Designing a nanobody against an Acidilobus Alba-like protein

A helical arginine stands out at this site on the DNA/RNA-binding protein Alba-like domain-containing protein from Acidilobus: the starting nanobody meets it with aromatic rings and an opposite charge.

Target sequence: MESRSRINVTSSSSAEDYALQAILEFNKGFKQVELYADSDDACKLVDVYLIMKQRMGEALRVVSADVGSSRPRGRNAGYLSIIIERLA

Starting binder: QVQLQESGGGLVQPGGSLRLSCAASGFTDDNYLMSWVRQAPGEGREWVSDIVSRGGDTFYADSVKGRFTIARDNVKNTLYLLMDSLKSDDTAVYYCARVEGVPSGGRPGVYQHWGQGTQVTVSS

The two are predicted to dock like this:
């Protein structure tokens, strides 16, 4: 069973801040990190991934990416989720 | 109180070498990442290299791979950047910076701790 940490990407911090925290989640021993954002922050979530890829290079693999609704009966509330894994 | 202080910059000819130091004091957190970041005149900041605490994973920008080495001396609490094969476009002010991890699910930390920078000039 793989351990996974989730980072909720919001407007409160920069893409770089989230990318550095994701690297630190791997340093804690998590094998996977889920980067999650509501649709309002989906572009920032992509920027987070790209910053992590720039830094980690071949040490980073995308496991999956998902889109969907975070509030099925609410207004247009989509989400984007990217699960990434650190390779040795 | 926490401090980062860079040193070791200078004027060097192309192909030369320098070792930058970043003395760290007052820090207690053991889950952190430290970076070298540089800024050339009239340009934005450019990430150079990371070292992560504990396992000591290191990462390098493509522009410096094979030429620069980041290292940490835990006894002296000092971060180093060993720079070889220097080129004129390595001319910049070099900063060390530190971000500390937060509990999972918390707000991310930032580069909250920066040194004052040390000038590196590569000129023939």
């Amino acid at each position: 069973m793989e351990s996974r940490s989730r980072i909720n990407v919001t407007s409160s911090s920069s893409a770089e801040d989230y990318a550095l925290q994701a690297i630190l989640e791997f340093n804690k021993g998590f094998k996977q990190v889920e980067l999650y954002a509501d649709s309002d922050d989906a572009c920032k979530l992509v920027d987070v991934y790209l910053i992590m890829k720039q830094r980690m290079g071949e040490a980073l693999r995308v496991v999956s990416a998902d889109v969907g609704s975070s509030r099925p009966r609410g207004r247009n509330a989509g989400y984007l989720s990217i699960i990434i894994e650190r390779l040795a | 109180q926490v401090q980062l202080q860079e040193s070791g910059g200078g004027l060097v000819q192309p192909g030369g070498s320098l070792r930058l130091s970043c003395a760290a004091s007052g820090f207690t957190d053991d889950n952190y990442l430290m970076s070298w970041v540089r800024q050339a005149p009239g340009e934005g900041r450019e990430w150079v290299s990371d070292i992560v605490s504990r396992g000591g994973d290191t990462f390098y920008a493509d522009s410096v791979k094979g030429r620069f080495t980041i290292a940490r001396d835990n006894v002296k609490n000092t971060l180093y950047l060993l720079m070889d094969s220097l080129k004129s476009d390595d001319t910049a002010v070099y900063y060390c910076a530190r971000v500390e991890g937060v509990p999972s699910g918390g707000r991310p930390g930032v580069y909250q701790h920066w040194g004052q920078g040390t000038q590196v000039t590569v000129s023939s």

That arginine is target Arg55, held by binder Trp47, Asp50, Phe59 and Tyr111. On another target helix, hydrophobic Leu20, Ile23 and Leu24 lie among polar Glu16, Asp17, Gln21 and Asn27. Numbering is sequential along each chain, not by an antibody scheme, and every swap is in the binder, whose variable loops are CDR1 to CDR3. Nothing here is measured; all structures and effects on binding are computed. The starting design is the first running best.

1. Would p.Ser35Gly with p.Ser53Ala hurt the binder's grip on the target? Result: Yes, predicted binding weakens greatly, and both swaps are dropped. Binder Ser35 only grazes target Arg55, whereas Ser53 in CDR2 hydrogen-bonds to target Asn27. Alanine's missing hydroxyl is a plausible cause, but the variant cannot be placed reliably, and either swap could be responsible.

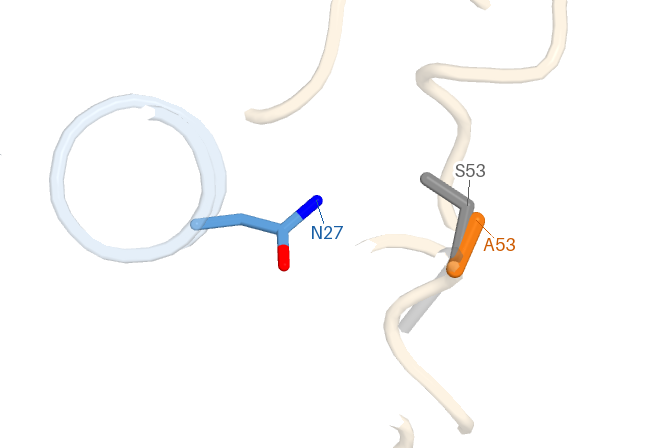
The swap p.Ser53Ala is overlaid on the earlier pose, with the old side chain gray, the new one orange and target Asn27 blue. Here and below, any dashes link polar atoms that lie close in one sampled model; a bond that most other predictions lack is treated as absent in the text.

2. Should the p.Gly101Leu variant bind worse than the running best? Result: Yes, it is predicted to bind far worse and is set aside. Gly101 in CDR3 brushes target Gln21 and Leu24. Leucine adds bulk and restricts the backbone, which may not suit this particular design, but there is no dependable pose to show why.

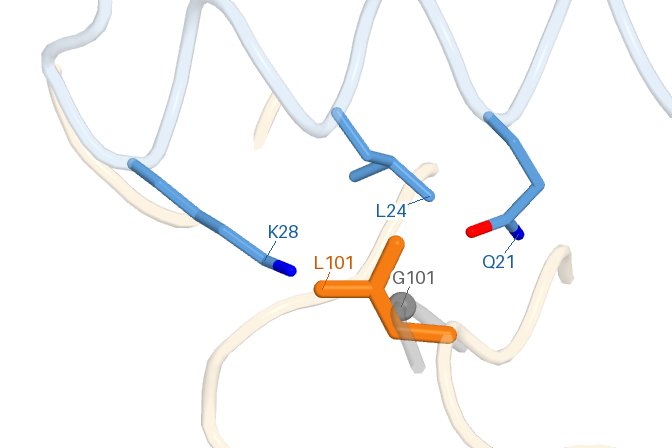
The swap p.Gly101Leu is overlaid on the earlier pose beside target Gln21, Leu24 and Lys28.

3. Will the target be bound less tightly after p.Ser35Trp and p.Pro103Asp? Result: Yes, less tightly in the model, so neither stays. Ser35 in CDR1 sits just within reach of target Arg55, while Pro103 in CDR3 has no lasting contact. Tryptophan might crowd the arginine, or losing proline might loosen the loop; the uncertain pose leaves this open.

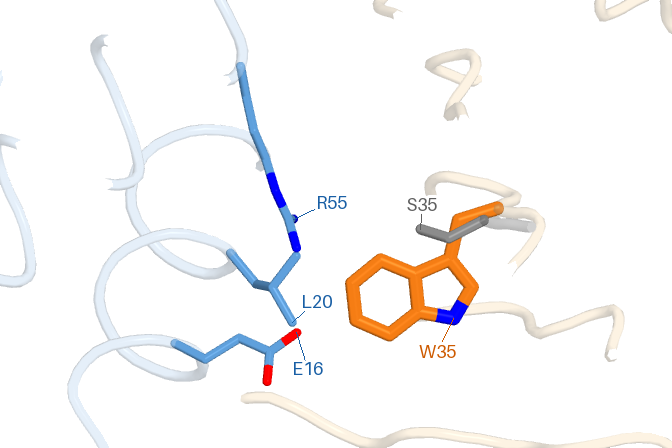
The swap p.Ser35Trp appears with target Glu16, Leu20 and Arg55.

4. Would the p.Arg54Ser variant bind better or worse than the running best? Result: Better, by prediction, and it becomes the running best. Arg54 in CDR2 only skims target Asn27, and serine makes no steady contact. No new bond explains the gain, though removing a long, positive side chain near target Lys28 and Arg86 may help.

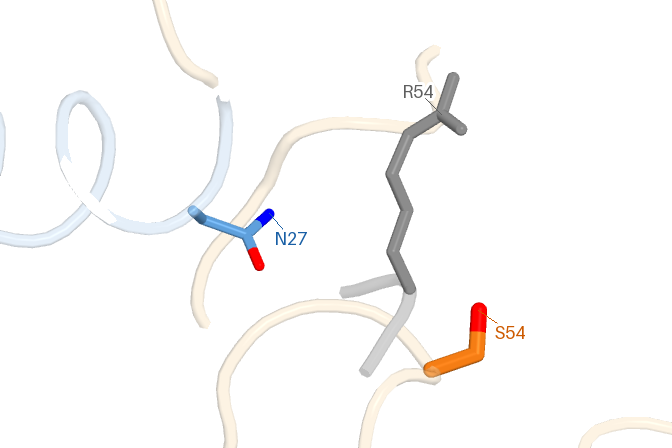
The swap p.Arg54Ser appears with target Asn27.

5. After p.Ser53Gln and p.Pro108Met, does the binder bind more or less avidly? Result: Far less avidly, the model suggests, and both are discarded. Methionine keeps proline's CDR3 packing against target Ser13, Asp17, Tyr18 and Gln21. Glutamine loses serine's hydrogen bond to target Asn27, and binder Leu33 and Asp50 lose packing too. As in trial 1, a short hydroxyl side chain at 53 looks valuable, though neither trial isolates it.

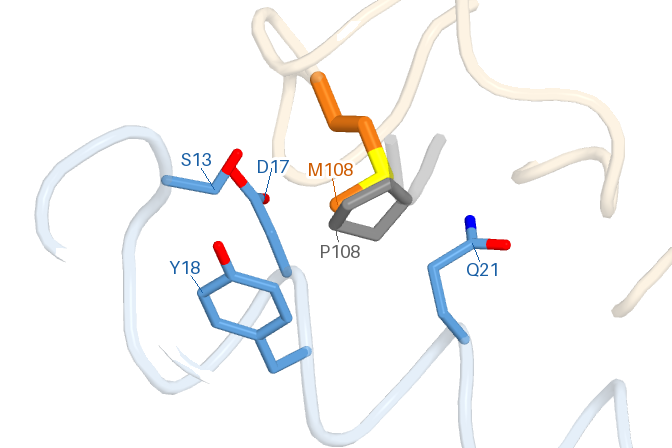
The swap p.Pro108Met appears in the new pose with target Ser13, Asp17, Tyr18 and Gln21.

6. Would p.Asn31Ser with p.Ser104Tyr loosen the binder's grip? Result: Yes, computed binding falls sharply, and the pair is dropped. Asn31 in CDR1 hydrogen-bonds to target Asn27 and leans on Lys28; Ser104 in CDR3 has no steady partner. Serine may be too short to replace the amide, but the pose is unresolved and the tyrosine could also contribute.

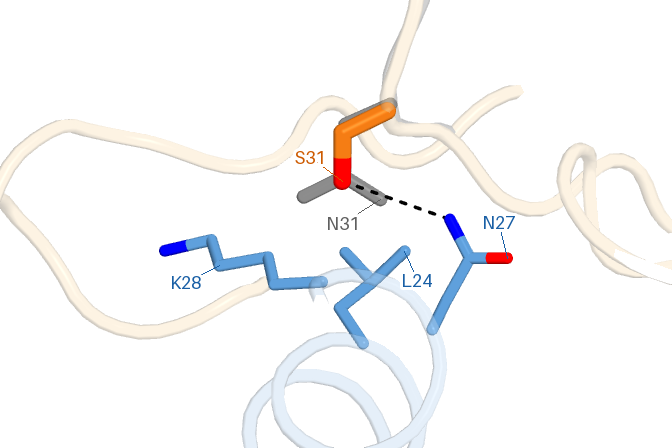
The swap p.Asn31Ser appears with target Leu24, Asn27 and Lys28.

7. Should the p.Asp57Phe variant bind worse than the running best? Result: No, predicted binding is about the same, and aspartate stays. This CDR2 position gives up its salt bridge with target Arg86, but the ring lies against target Phe26 and Arg86. That packing may offset both the lost charge pair and binder Leu33's lost hydrophobic contacts.

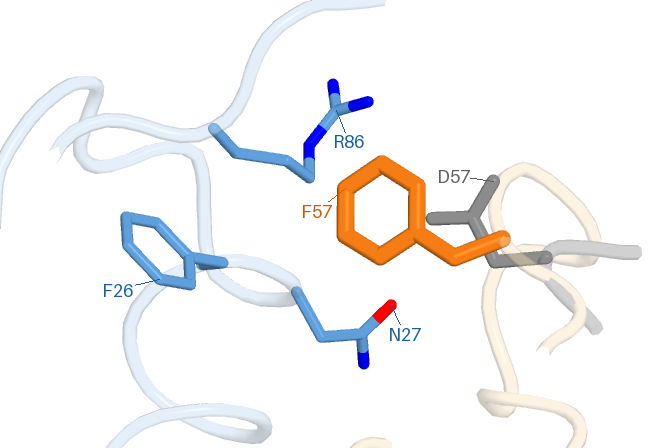
The swap p.Asp57Phe appears with target Phe26, Asn27 and Arg86.

8. Will the target be bound less tightly after p.Asp57Thr? Result: Yes, far less tightly by prediction, so aspartate again stays. Threonine loses hold of target Arg86, and binder Leu33, Trp47 and Asp50 shed packing, despite gains at Ser54 and Val99. Taken with trial 7, position 57 seems to need to engage that arginine, by charge or with a broad ring. Small, neutral threonine offers neither.

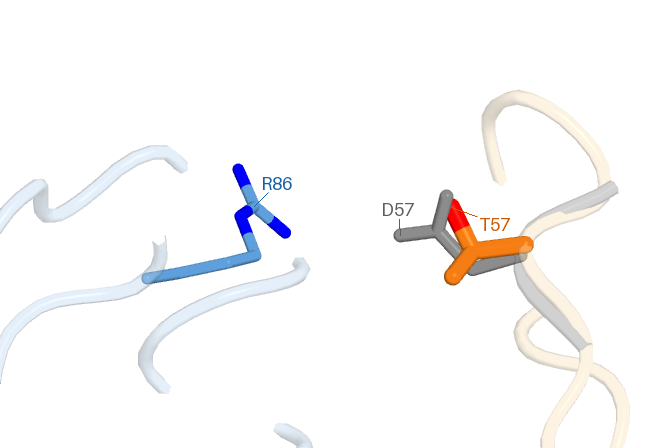
The swap p.Asp57Thr appears with target Arg86.

9. Would the variant with p.Val102Tyr and p.Gly109Lys bind better or worse than the running best? Result: Far worse in the model, and it is set aside. In CDR3, Val102 rests on target Gln21 and hydrogen-bonds to it through the backbone, while Gly109 grazes target Asp17 and Gln21. Larger side chains may disrupt this close approach, but no reliable pose confirms it.

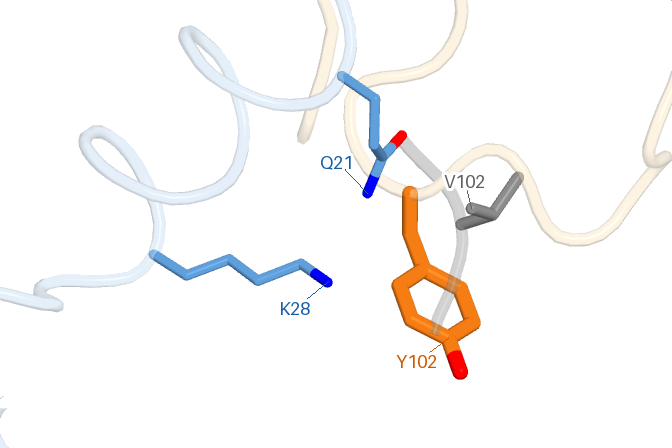
The swap p.Val102Tyr is overlaid on the earlier pose beside target Gln21 and Lys28.

10. After p.Phe59Tyr and p.Pro108Val, does the binder bind more or less avidly? Result: Less avidly, as modelled, and neither is kept. In CDR2, tyrosine preserves phenylalanine's packing against target Arg55 and Met56. Of proline's target partners, valine keeps only Gln21, and binder Val102 loses its backbone hydrogen bond. The contacts point toward a disturbed CDR3, without clearing the tyrosine.

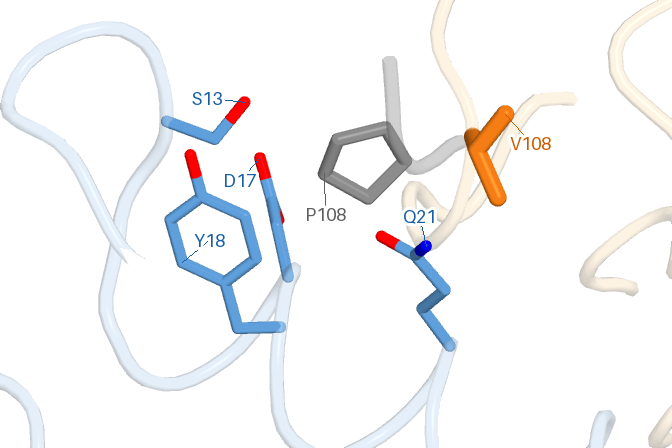
The swap p.Pro108Val appears with target Ser13, Asp17, Tyr18 and Gln21.

11. Would p.Pro103Gln with p.Pro108Val hurt the binder's grip? Result: Yes, predicted binding is much weaker, and both prolines stay. Position 103 has no steady contact before or after. Valine reaches target Tyr18 and Gln21 but not Ser13 or Asp17, and binder Val102 again loses its backbone bond. The rigid prolines may help shape this version of CDR3.

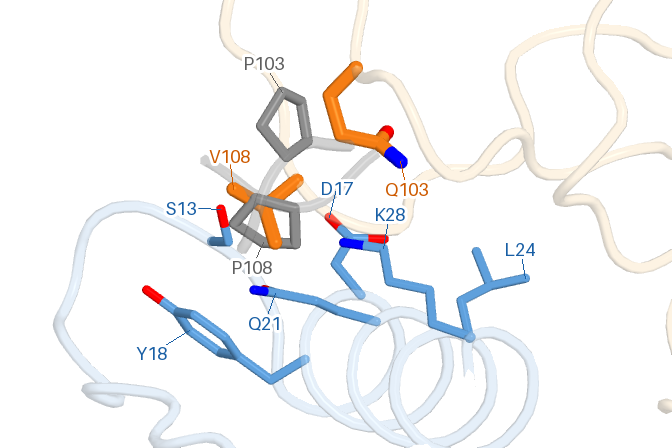
The swaps p.Pro103Gln and p.Pro108Val appear with target residues including Ser13, Asp17, Tyr18 and Gln21.

12. Should the variant with p.Leu33His and p.Ser104Gly bind worse than the running best? Result: Yes, it is expected to bind worse and is dropped. Leu33 in CDR1 covers target Leu20, Ile23 and Leu24. Histidine makes no lasting contact, and the binder sits differently. A polar ring probably suits that greasy patch poorly, although position 104, which engages the target in neither design, could act through loop flexibility.

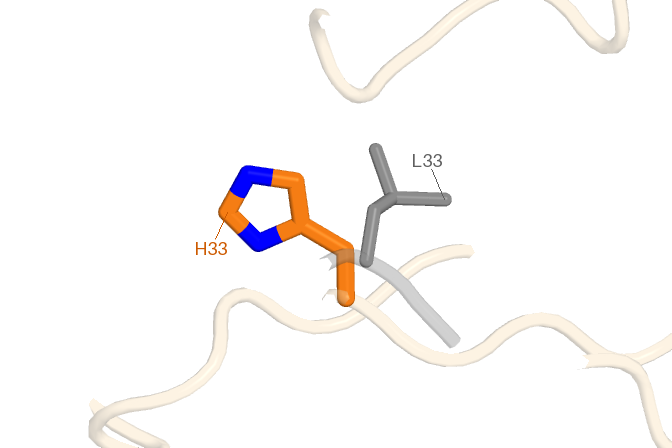
The swap p.Leu33His is shown with the old binder laid onto the new pose.

13. Will the target be bound less tightly after p.Val102Thr and p.Gly109Lys? Result: Yes, far less tightly in the model, and both are discarded. Threonine resembles valine in shape but adds a hydroxyl beside target Gln21. As in trial 9, no trustworthy pose emerges. Suspicion falls on the shared Lys109, yet binder Val102 is also lost both times.

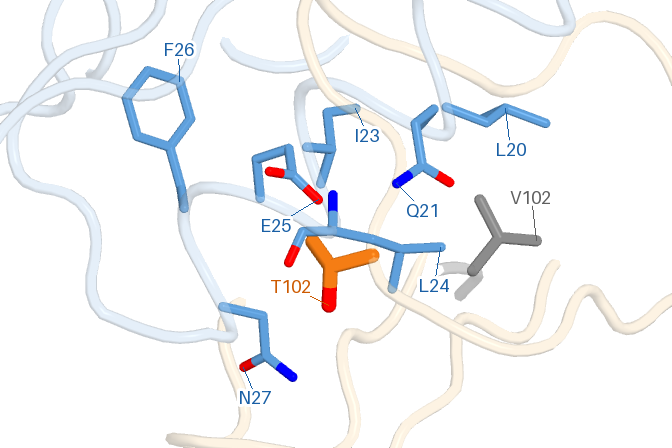
The swap p.Val102Thr is overlaid on the earlier pose near target Leu20, Gln21, Leu24 and Glu25.

14. Would the variant with p.Asn31Tyr and p.Val110Asn bind better or worse than the running best? Result: Far worse, by prediction, so it is set aside. Tyrosine trades the hydrogen bond to target Asn27 for bonds to Gln21 and Glu25, and lies against target Leu24 and Lys28. In CDR3, asparagine replaces valine's packing against target Asp17 with hydrogen bonds to Glu16 and Asp17. The binder shifts, and its Leu33, Trp47 and Pro108 lose some packing. New hydrogen bonds, which compete with water, apparently do not repay the lost fit.

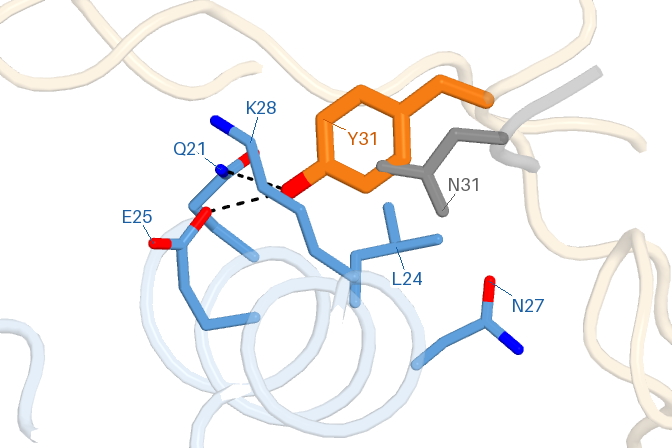
The swap p.Asn31Tyr appears with target Gln21, Leu24, Glu25, Asn27 and Lys28.

15. After p.Tyr111Lys and p.Gln112Lys, does the binder bind more or less avidly? Result: More avidly, the model suggests, and both CDR3 swaps join the running best. Position 111 gives up its packing against target Leu20 and hydrogen bond to Arg55, while previously idle position 112 forms salt bridges with target Glu16 and Asp17. Binder Gly109 takes over from Val102 in bonding to target Gln21, Val110 gains packing against target Leu20 and Gln21, and binder Pro108 loses some of its own. Matching the acidic patch plausibly helps, but the credit belongs to the pair.

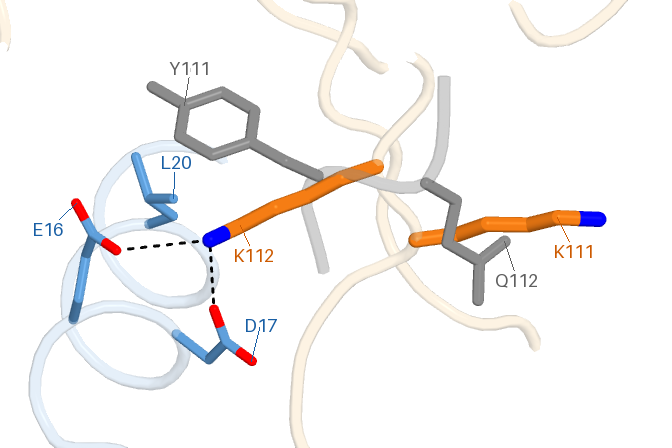
The swaps p.Tyr111Lys and p.Gln112Lys appear in the new pose with target Glu16, Asp17 and Leu20.

16. Would p.Val52Gln weaken the binder's grip? Result: No, predicted binding holds steady, and the running best is unchanged. Val52 in CDR2 lightly brushes target Ile23 and Asn27, whereas the longer, polar glutamine hydrogen-bonds to target Arg86. Binder Ser35, Ser53 and Ser54 also gain hydrogen bonds, but its Asn31 and Leu33 lose packing. The changes appear to cancel.

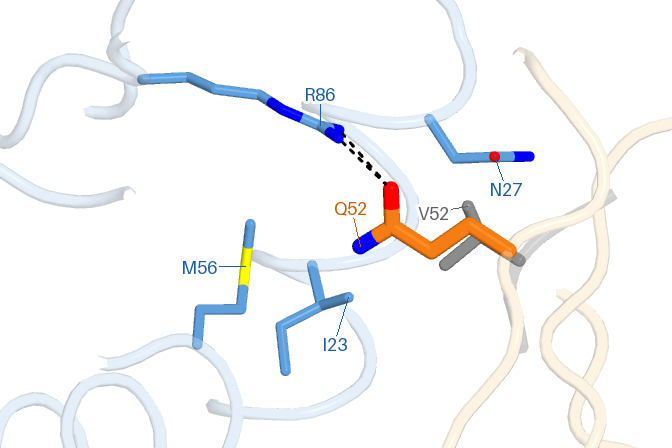
The swap p.Val52Gln appears with target Ile23, Asn27, Met56 and Arg86.

17. Should the variant with p.Val52Leu and p.Gly101Leu bind worse than the running best? Result: No, it is predicted to bind better and becomes the running best. Leu52 only skims the target, while Leu101 settles against target Gln21, Leu24 and Lys28, a surface glycine hardly reaches. Binder Ser53 gains a backbone bond to target Asn27, though some packing is lost elsewhere. The same Leu101 fares badly in trial 2, so its value seems to depend on Leu52, the swaps kept since, or both.

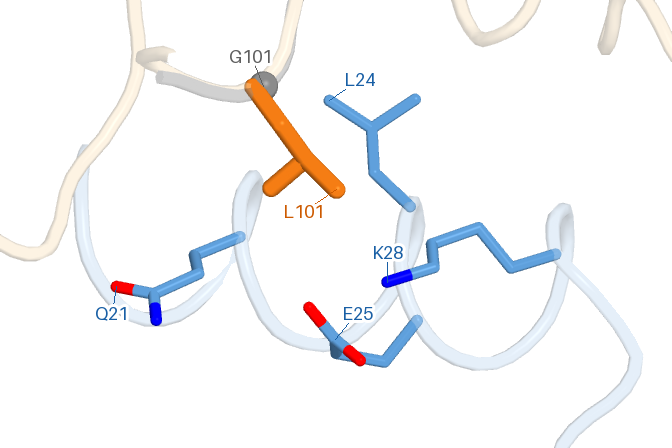
The swap p.Gly101Leu appears with target Gln21, Leu24, Glu25 and Lys28.

18. Will the target be bound less tightly after p.Phe59Ala and p.Pro108Gln? Result: No, about equally tightly in the model, and neither is adopted. Alanine keeps contact with target Arg55 but loses Met56. Binder Pro108 by now only grazes the target, whereas glutamine hydrogen-bonds to the backbone of target Asn8 and rests on Gln21. One swap's gain may balance the other's loss.

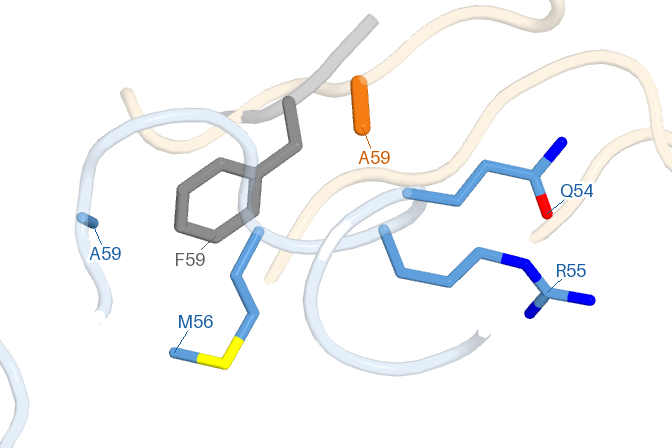
The swap p.Phe59Ala appears with the target's Gln54, Arg55, Met56 and Ala59.

The overall best design comes from trial 17 and carries p.Val52Leu, p.Arg54Ser, p.Gly101Leu, p.Tyr111Lys and p.Gln112Lys. It is predicted to bind far better than the start, with a confidently modelled interface.

Final binder: QVQLQESGGGLVQPGGSLRLSCAASGFTDDNYLMSWVRQAPGEGREWVSDILSSGGDTFYADSVKGRFTIARDNVKNTLYLLMDSLKSDDTAVYYCARVELVPSGGRPGVKKHWGQGTQVTVSS

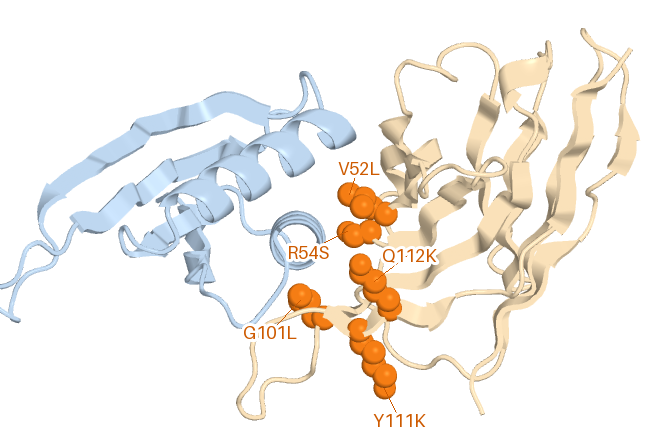
The final complex shows the target in pale blue, the binder in pale orange and the changed side chains as orange spheres.

The predictions favor a binder that follows the changing chemistry along the target's helix. Aliphatic binder residues Leu33, Val99, Leu101 and Val110 cover the middle, around target Leu20, Ile23 and Leu24, while the backbone of binder Gly109 bonds to target Gln21. At one end, positive binder Lys112, introduced together with Lys111, meets target Glu16 and Asp17. At the other, the binder's small polar Asn31, Ser53 and Ser54 hydrogen-bond to target Asn27.

Beside that helix, target Arg55 takes an acid at binder position 50, flanked by Trp47 and Phe59, though the latter ring appears dispensable when position 108 is glutamine. Target Arg86 accepts aspartate or phenylalanine at binder position 57.

The predictions disfavor threonine at 57 and, on the less certain evidence of paired swaps, replacing binder Asn31, Leu33, Ser35, Ser53, Val102, Gly109 or Val110. They also caution against trading established packing for extra hydrogen bonds, and against assuming that a CDR3 swap behaves the same way once the residues around it change.